A leucine on a helix of the Streptomyces DSBA oxidoreductase lay in the middle of the site, ringed by side chains from the starting nanobody. The structures and binding outcomes described here were all computed, and none has been measured.

The target sequence: MSDPSPVRAADTAVLDVWCELQCPDCRSALDDLRALRARYGDRLEVRLRHFPLEKHKHAFAAAQAAEEALEQGRGWAYVEAVLERVEELDRRGEAFLVEVARELGLDAEEFDTALIDGRHILIVDADQAEGKAIGVTGTPTYVVGGERLDGGKSQEGLRERIEEILDRLPRAGQRD

The starting nanobody: EVQLVESGGGLVQAGGSLRLSCVASGIIIEETLMAWYRQPPGNERDWVATIFREYTRYADSVKGRFTVSRDNAKNTLYLQMNSLEPEDTATYYCWDRPNRIWGQGTLVTVSS

Backbone model:
């Protein structure tokens, strides 16, 4: 168990992933994200950045839910659980989001409140605005080492490209 | 290393005012999404306010009474609390979203 690690060590690389929970391409990306986390361990922080697509009815609510799960310490487990069952999110909306929180042992009452009181709205909007400013137009989109990589068209070769970038990043003591 | 240090808490009578400060180091708050949360005694942490660039949002319970702001030159986040009520009694925390870091908190007690 890592501490909640709100402080990034000086030699930790960051992979930002603009993602939304009704996106089938984000679901397809899960295996690569797992492989990246396994390969780099504590030397890589994979950060979820929200980019709810307007065409997806529940994407904004799901982004708020993911942010609440991150706050409760189970963010990536939540994102994966929702994406693996994206058809249920499509069909059931917020009821499904709260059910997944309960299944993961999160505080479902606080979760329900968080979806209503607007606490995460600015966070979701800020991520989306920042994504648009750097040229994000779809999901998933990755940013690592200053490069933006579009994962929405094809996942083929994308993990390998991310690994190439990560392996070239200057880190104190990592390459000696 | 990112650190957030809150201060300015204390005992205040209902109807009074107080300004909390959160001094940040290791980040530049000007471009950082920051928030205030509070934890009433024996309860879970509640969201109070969020600031990102010129944008702010507030919990309904504090809207119109509390103002979040920052001084970029001092790398300091503020929470101005007016018209305080006993229900505002809590430990107040600032929060840095990119790193998900909390300060140590500052206690505000509002007496009747």
């Amino acid at each position: 168990m890592s501490d909640p690690s709100p402080v990034r060590a000086a030699d930790t690389a960051v992979l930002d992933v603009w993602c939304e929970l009704q996106c089938p391409d984000c679901r397809s990306a899960l295996d690569d994200l797992r492989a990246l986390r396994a390969r780099y361990g504590d030397r890589l922080e994979v950060r979820l950045r929200h980019f709810p697509l307007e065409k997806h009815k529940h994407a904004f609510a799901a982004a708020q839910a993911a942010e609440e799960a991150l706050e409760q310490g189970r963010g990536w487990a939540y994102v994966e659980a929702v994406l693996e069952r994206v058809e249920e999110l499509d069909r059931r909306g917020e009821a499904f989001l709260v059910e997944v929180a309960r299944e993961l042992g999160l505080d479902a009452e606080e979760f329900d409140t968080a979806l209503i009181d607007g606490r995460h709205i600015l966070i979701v909007d800020a991520d989306q605005a920042e994504g648009k400013a750097i040229g994000v137009t779809g999901t998933p989109t990755y940013v690592v080492g200053g490069e933006r990589l579009d994962g929405g068209k094809s996942q083929e070769g994308l993990r390998e490209r991310i690994e190439e970038i990560l392996d070239r990043l200057p880190r104190a003591g990592q390459r000696d | 290393e990112v650190q957030l240090v809150e201060s300015g808490g204390g005992l205040v009578q209902a109807g009074g005012s107080l300004r909390l400060s959160c001094v940040a180091s290791g980040i530049i708050i000007e471009e950082t999404l920051m928030a205030w949360y509070r934890q009433p005694p024996g309860n879970e942490r509640d969201w109070v306010a969020t600031i990102f660039r010129e944008y702010t949002r507030y919990a309904d319970s504090v809207k119109g009474r509390f103002t979040v702001s920052r001084d970029n030159a001092k790398n300091t986040l503020y929470l101005q609390m007016n018209s305080l009520e006993p229900e505002d009694t809590a430990t107040y925390y600032c929060w840095d979203r990119p790193n998900r870091i909390w300060g140590q908190g500052t206690l505000v007690t509002v007496s009747s």

Numbering runs sequentially along each chain, not by an antibody scheme. That leucine, the target's Leu122, met the binder's CDR1 and CDR2, while CDR3 reached the target's Ile123 and the acidic Glu67 and Asp127. Each mutant was made from the best design so far, the incumbent.

The first mutant was p.Thr50Asp/p.Phe52Thr/p.Pro98Lys. Thr50 and Phe52 had rested on target Leu122, with Phe52 extending to Ala126 and Glu130, while Pro98 grazed target Glu45 and Arg47. With these changes in place, the binder was predicted to fall far short of the incumbent. No reliable pose emerged. Putting a charge beside the leucine while removing an aromatic ring may have spoiled the hydrophobic packing.

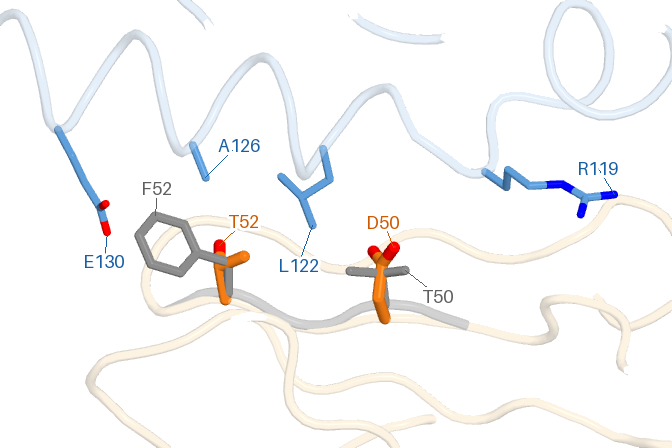
The changes p.Phe52Thr/p.Thr50Asp on the earlier pose, with old side chains gray, new ones orange, and target Arg119, Leu122, Ala126 and Glu130 blue. Dashes in these pictures mark polar contacts in a single prediction; the description keeps to bonds found in a majority of the models.

Next came p.Phe52Tyr/p.Arg97Gly/p.Ile101Val. Phe52 had covered the helix, Arg97 had formed salt bridges with target Glu67 and Asp127, and Ile101 had brushed target Pro6 and Val7. Computed scoring placed the mutant far below the incumbent. Its position on the target was uncertain. The lost arginine was a plausible cause, though it was not tested alone.

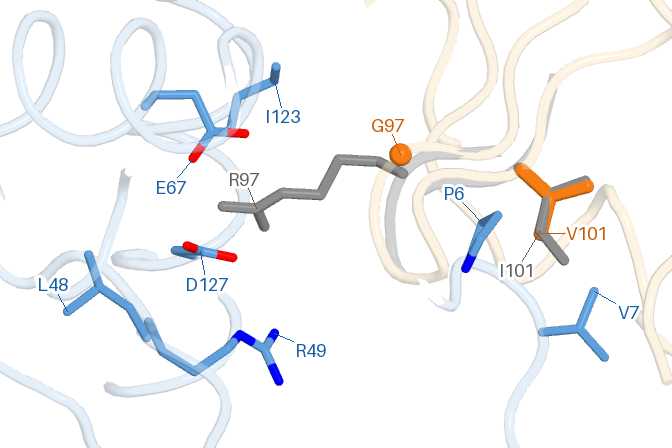
The changes p.Arg97Gly/p.Ile101Val on the earlier pose, near target Val7, Glu67 and Asp127.

In p.Tyr55Phe/p.Pro98Leu/p.Arg100Ser, the lightly engaged Pro98 was replaced along with Tyr55, which leaned on target Leu122, and Arg100, which paired with target Glu67 and lay against Leu70. Modeling suggested much looser binding. It gave no dependable pose, perhaps partly because serine could not supply the salt bridge.

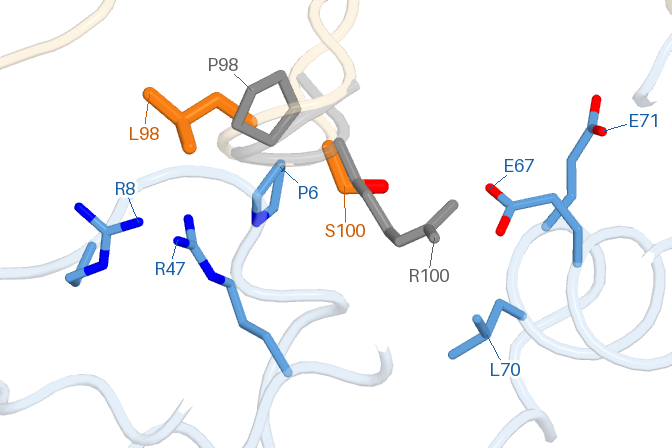
The changes p.Arg100Ser/p.Pro98Leu on the earlier pose, near target Arg47, Glu67 and Leu70.

The single change p.Tyr55Ile exchanged that ring against target Leu122 for a branched side chain. Relative to the incumbent, predicted binding was far worse. No convincing complex formed, suggesting that hydrophobicity alone could not replace tyrosine's shape or hydroxyl.

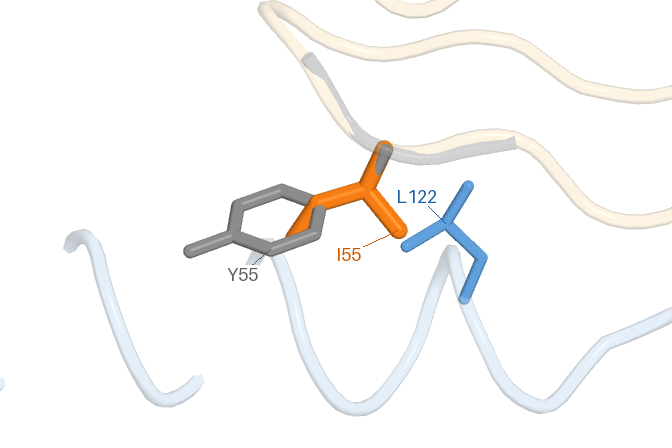
The change p.Tyr55Ile on the earlier pose, beside target Leu122.

The mutant p.Asn99Leu replaced a CDR3 residue that hydrogen-bonded to target Arg8. With leucine in place, the modeled binder appeared to outbind the starting design, and it became the incumbent. Leu99 only skimmed target Arg8 and Arg47, but the pose shifted. Binder Leu33 gained target Ala126 and binder Phe52 gained Ala129, while binder Arg100 lost its hold on Glu67 and Leu70. The benefit may have come from this repositioning.

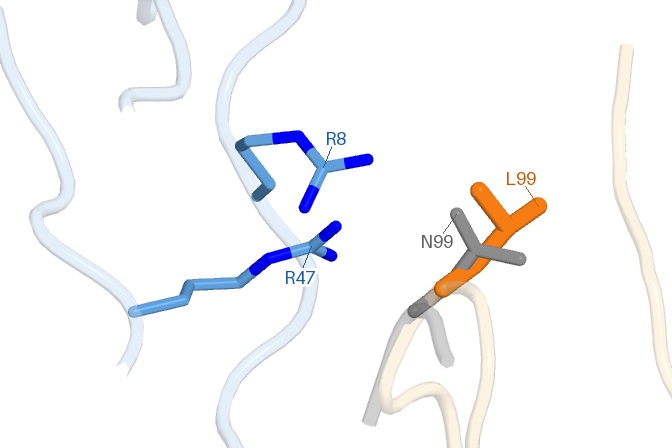
The change p.Asn99Leu near target Arg8 and Arg47, with the old binder laid onto the new pose.

In CDR1, p.Leu33Tyr altered a residue nestled against target Leu122, Ile123 and Ala126. Scoring put its predicted binding far below the incumbent's. The mutant could not be placed with confidence, possibly because tyrosine was too bulky for that space.

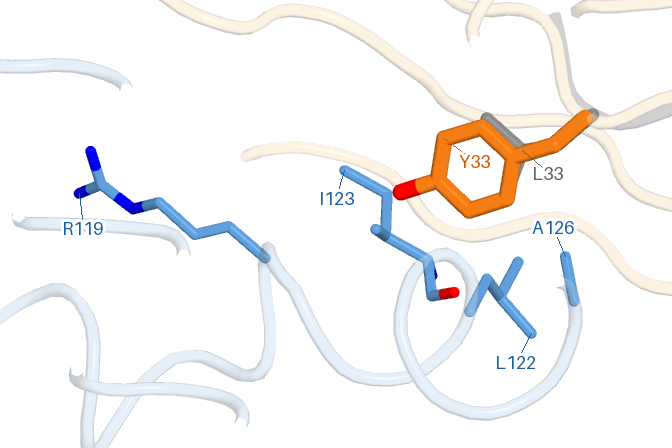
The change p.Leu33Tyr on the earlier pose, with target Leu122, Ile123 and Ala126.

Then p.Leu33Trp/p.Thr50Asp/p.Leu99Lys changed the same leucine, together with Thr50 on target Leu122 and Leu99 at the edge of target Arg8. The model pointed to greatly weakened binding. There was no trustworthy pose. Crowding at position 33 or a poorly solvated charge at 50 would each have fitted the earlier results.

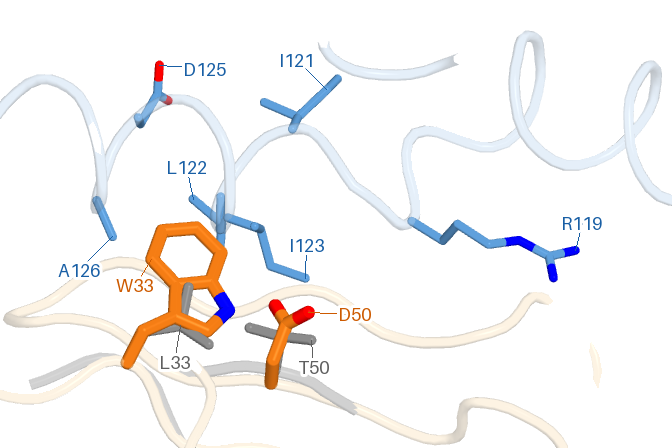
The changes p.Leu33Trp/p.Thr50Asp on the earlier pose, around target Leu122 and Ile123.

In CDR2, p.Phe52Trp enlarged the ring lying across target Leu122, Ala126 and Ala129. This mutant was expected to bind better than the incumbent and was carried forward. Trp52 kept those contacts and added target Asp125. The small alanines probably left room for a broader ring to lie along the helix.

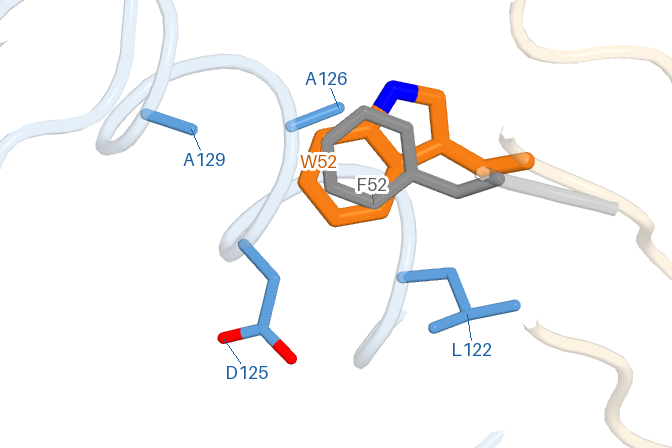
The change p.Phe52Trp against target Leu122, Asp125, Ala126 and Ala129.

The mutant p.Arg57Tyr/p.Leu99Asn/p.Arg100Tyr followed. Arg57 had pressed on target Ile121 and Leu122, Leu99 had grazed target Arg8, and Arg100 had sat loosely by target Pro6, Leu48 and Leu70. So altered, the binder was predicted to underperform the incumbent badly. No clear pose was found. Restoring Asn99 undid an earlier gain, but either tyrosine could also have contributed.

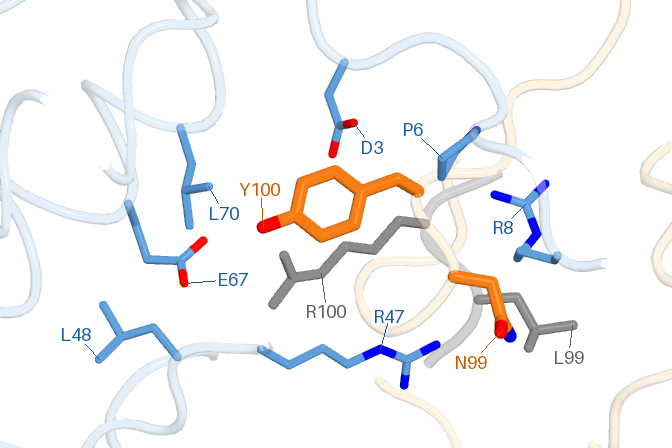
The changes p.Arg100Tyr/p.Leu99Asn on the earlier pose, near target Arg8, Glu67 and Leu70.

The changes p.Ile28Thr/p.Arg57Val/p.Pro98Phe spanned all three CDRs. Ile28 had made no lasting contact, Arg57 had touched target Ile121 and Leu122, and Pro98 by now had a backbone hydrogen bond to target Arg47. Computed scoring ranked the mutant above the incumbent, which it replaced. Val57 stayed on target Leu122, Phe98 settled against target Arg49, and Thr28 remained unengaged. Binder Trp52 traded target Asp125 for packing and a hydrogen bond with Glu130, and framework Trp47 gained target Gly118. Better packing seemed a likely reason, though no single change could take the credit.

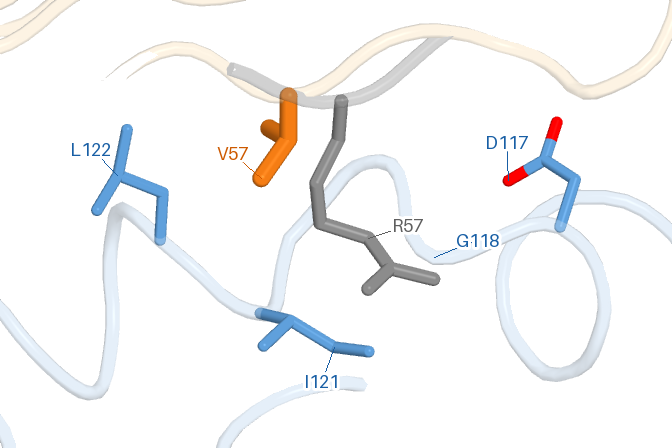
The change p.Arg57Val near target Gly118, Ile121 and Leu122.

Next was p.Trp52Val/p.Arg97Leu/p.Ile101Glu. Trp52 had stretched from target Leu122 to Glu130, Arg97 had bridged target Glu67 and Asp127, and Ile101 had lacked a regular partner. Modeling indicated far looser binding than the incumbent's. The pose was unresolved, plausibly because the broad ring and the salt bridges went together.

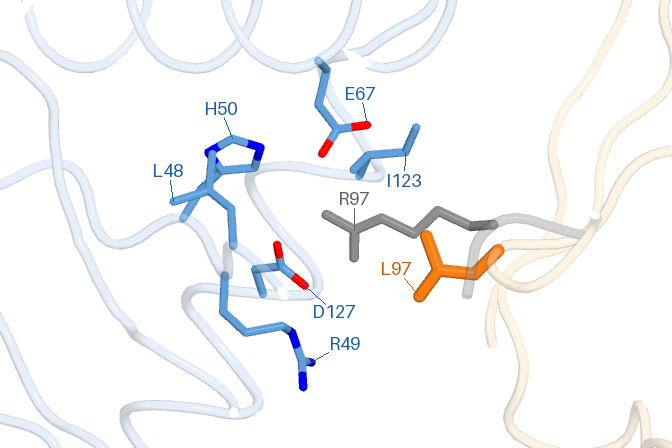
The change p.Arg97Leu on the earlier pose, among target Glu67, Ile123 and Asp127.

The change p.Arg100Gln neutralized an arginine that, in this incumbent, again paired with target Glu67 and rested on Leu70. Predicted binding was much worse. Gln100 found no stable partner and the pose moved, pulling binder Trp47 off target Asp117 and Gly118, and binder Trp52 off Leu122. Arginine's charge and reach may have steadied the whole interface.

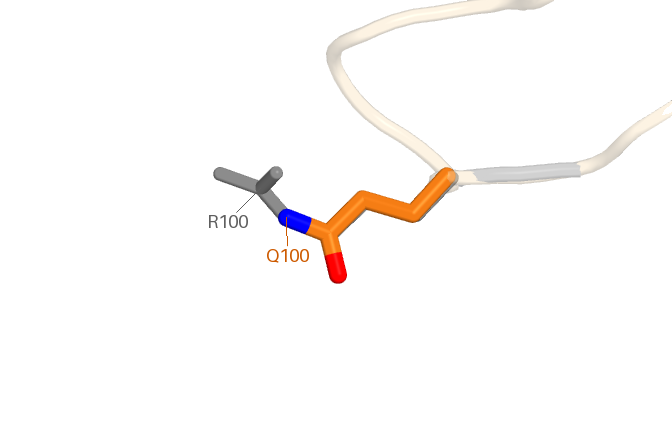
The change p.Arg100Gln, with the old binder laid onto the new pose.

With p.Leu99Ser, a small polar residue replaced the leucine now lying against target Arg8. The modeled binder appeared roughly to match the incumbent, which was retained. Ser99 made no consistent contact, while binder Arg97 gained a hydrogen bond to the backbone of target Leu48. Leucine's own packing therefore seemed dispensable.

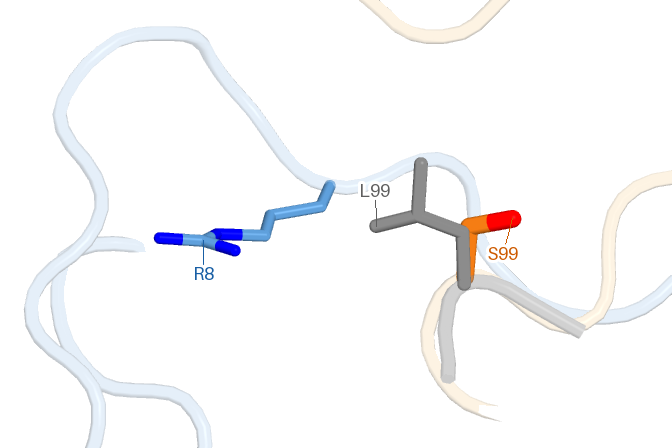
The change p.Leu99Ser beside target Arg8.

In p.Ile51Tyr/p.Val57Lys/p.Phe98Trp, the outgoing Ile51 had brushed target Leu122, Val57 had sat against it, and Phe98 had covered target Arg49. Scoring predicted binding about level with the incumbent's, and the changes were not kept. Tyr51 remained peripheral, Lys57 moved to target Ile121, and Trp98 added packing on target Arg47 and a backbone hydrogen bond to Arg8. The contacts did not explain why these additions brought no gain.

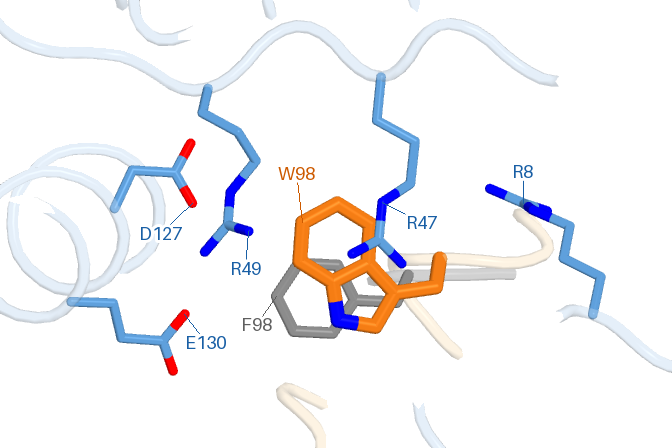
The change p.Phe98Trp near target Arg8, Arg47 and Arg49.

The mutant p.Trp52Tyr replaced the ring that covered target Leu122, Ala126 and Ala129 and hydrogen-bonded to Glu130. The modeled complex suggested a large loss of binding. Tyr52 held only target Ala126, so its smaller ring apparently could not span the helix as tryptophan had.

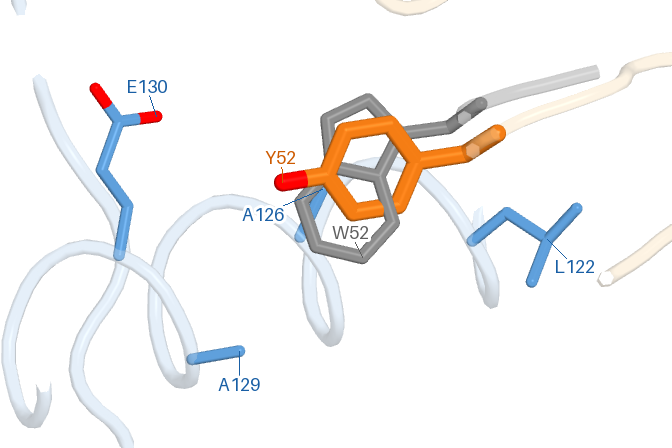
The change p.Trp52Tyr against target Leu122, Ala126, Ala129 and Glu130.

The best design overall carried p.Ile28Thr/p.Phe52Trp/p.Arg57Val/p.Pro98Phe/p.Asn99Leu. It was predicted to bind far better than the start, with a confidently modeled interface.

Its sequence: EVQLVESGGGLVQAGGSLRLSCVASGITIEETLMAWYRQPPGNERDWVATIWREYTVYADSVKGRFTVSRDNAKNTLYLQMNSLEPEDTATYYCWDRFLRIWGQGTLVTVSS

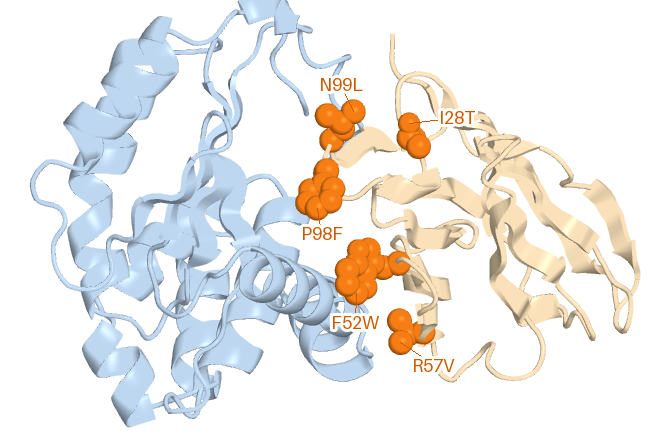
The final complex, with the target pale blue, the binder pale orange and the changed side chains as orange spheres.

The predictions favored a binder that wrapped the target's Leu122 and Ile123 in well-fitted, mostly nonpolar side chains. That meant tryptophan at 52, leucine at 33 and tyrosine at 55, supported by Trp47, Thr50, Val57 and Trp95. They also favored arginines at binder positions 97 and 100 facing target Glu67, with Arg97 reaching Asp127 too, although only Arg100 was tested alone. Other binder positions were more forgiving: 98 accommodated phenylalanine or tryptophan against target Arg49, 57 valine or lysine, and 99 leucine or serine. The changes to avoid were a bulky ring at 33, a smaller side chain at 52, isoleucine at 55 and a neutral residue at 100, along with, on the evidence of combined changes only, aspartate at 50 and the loss of Arg97.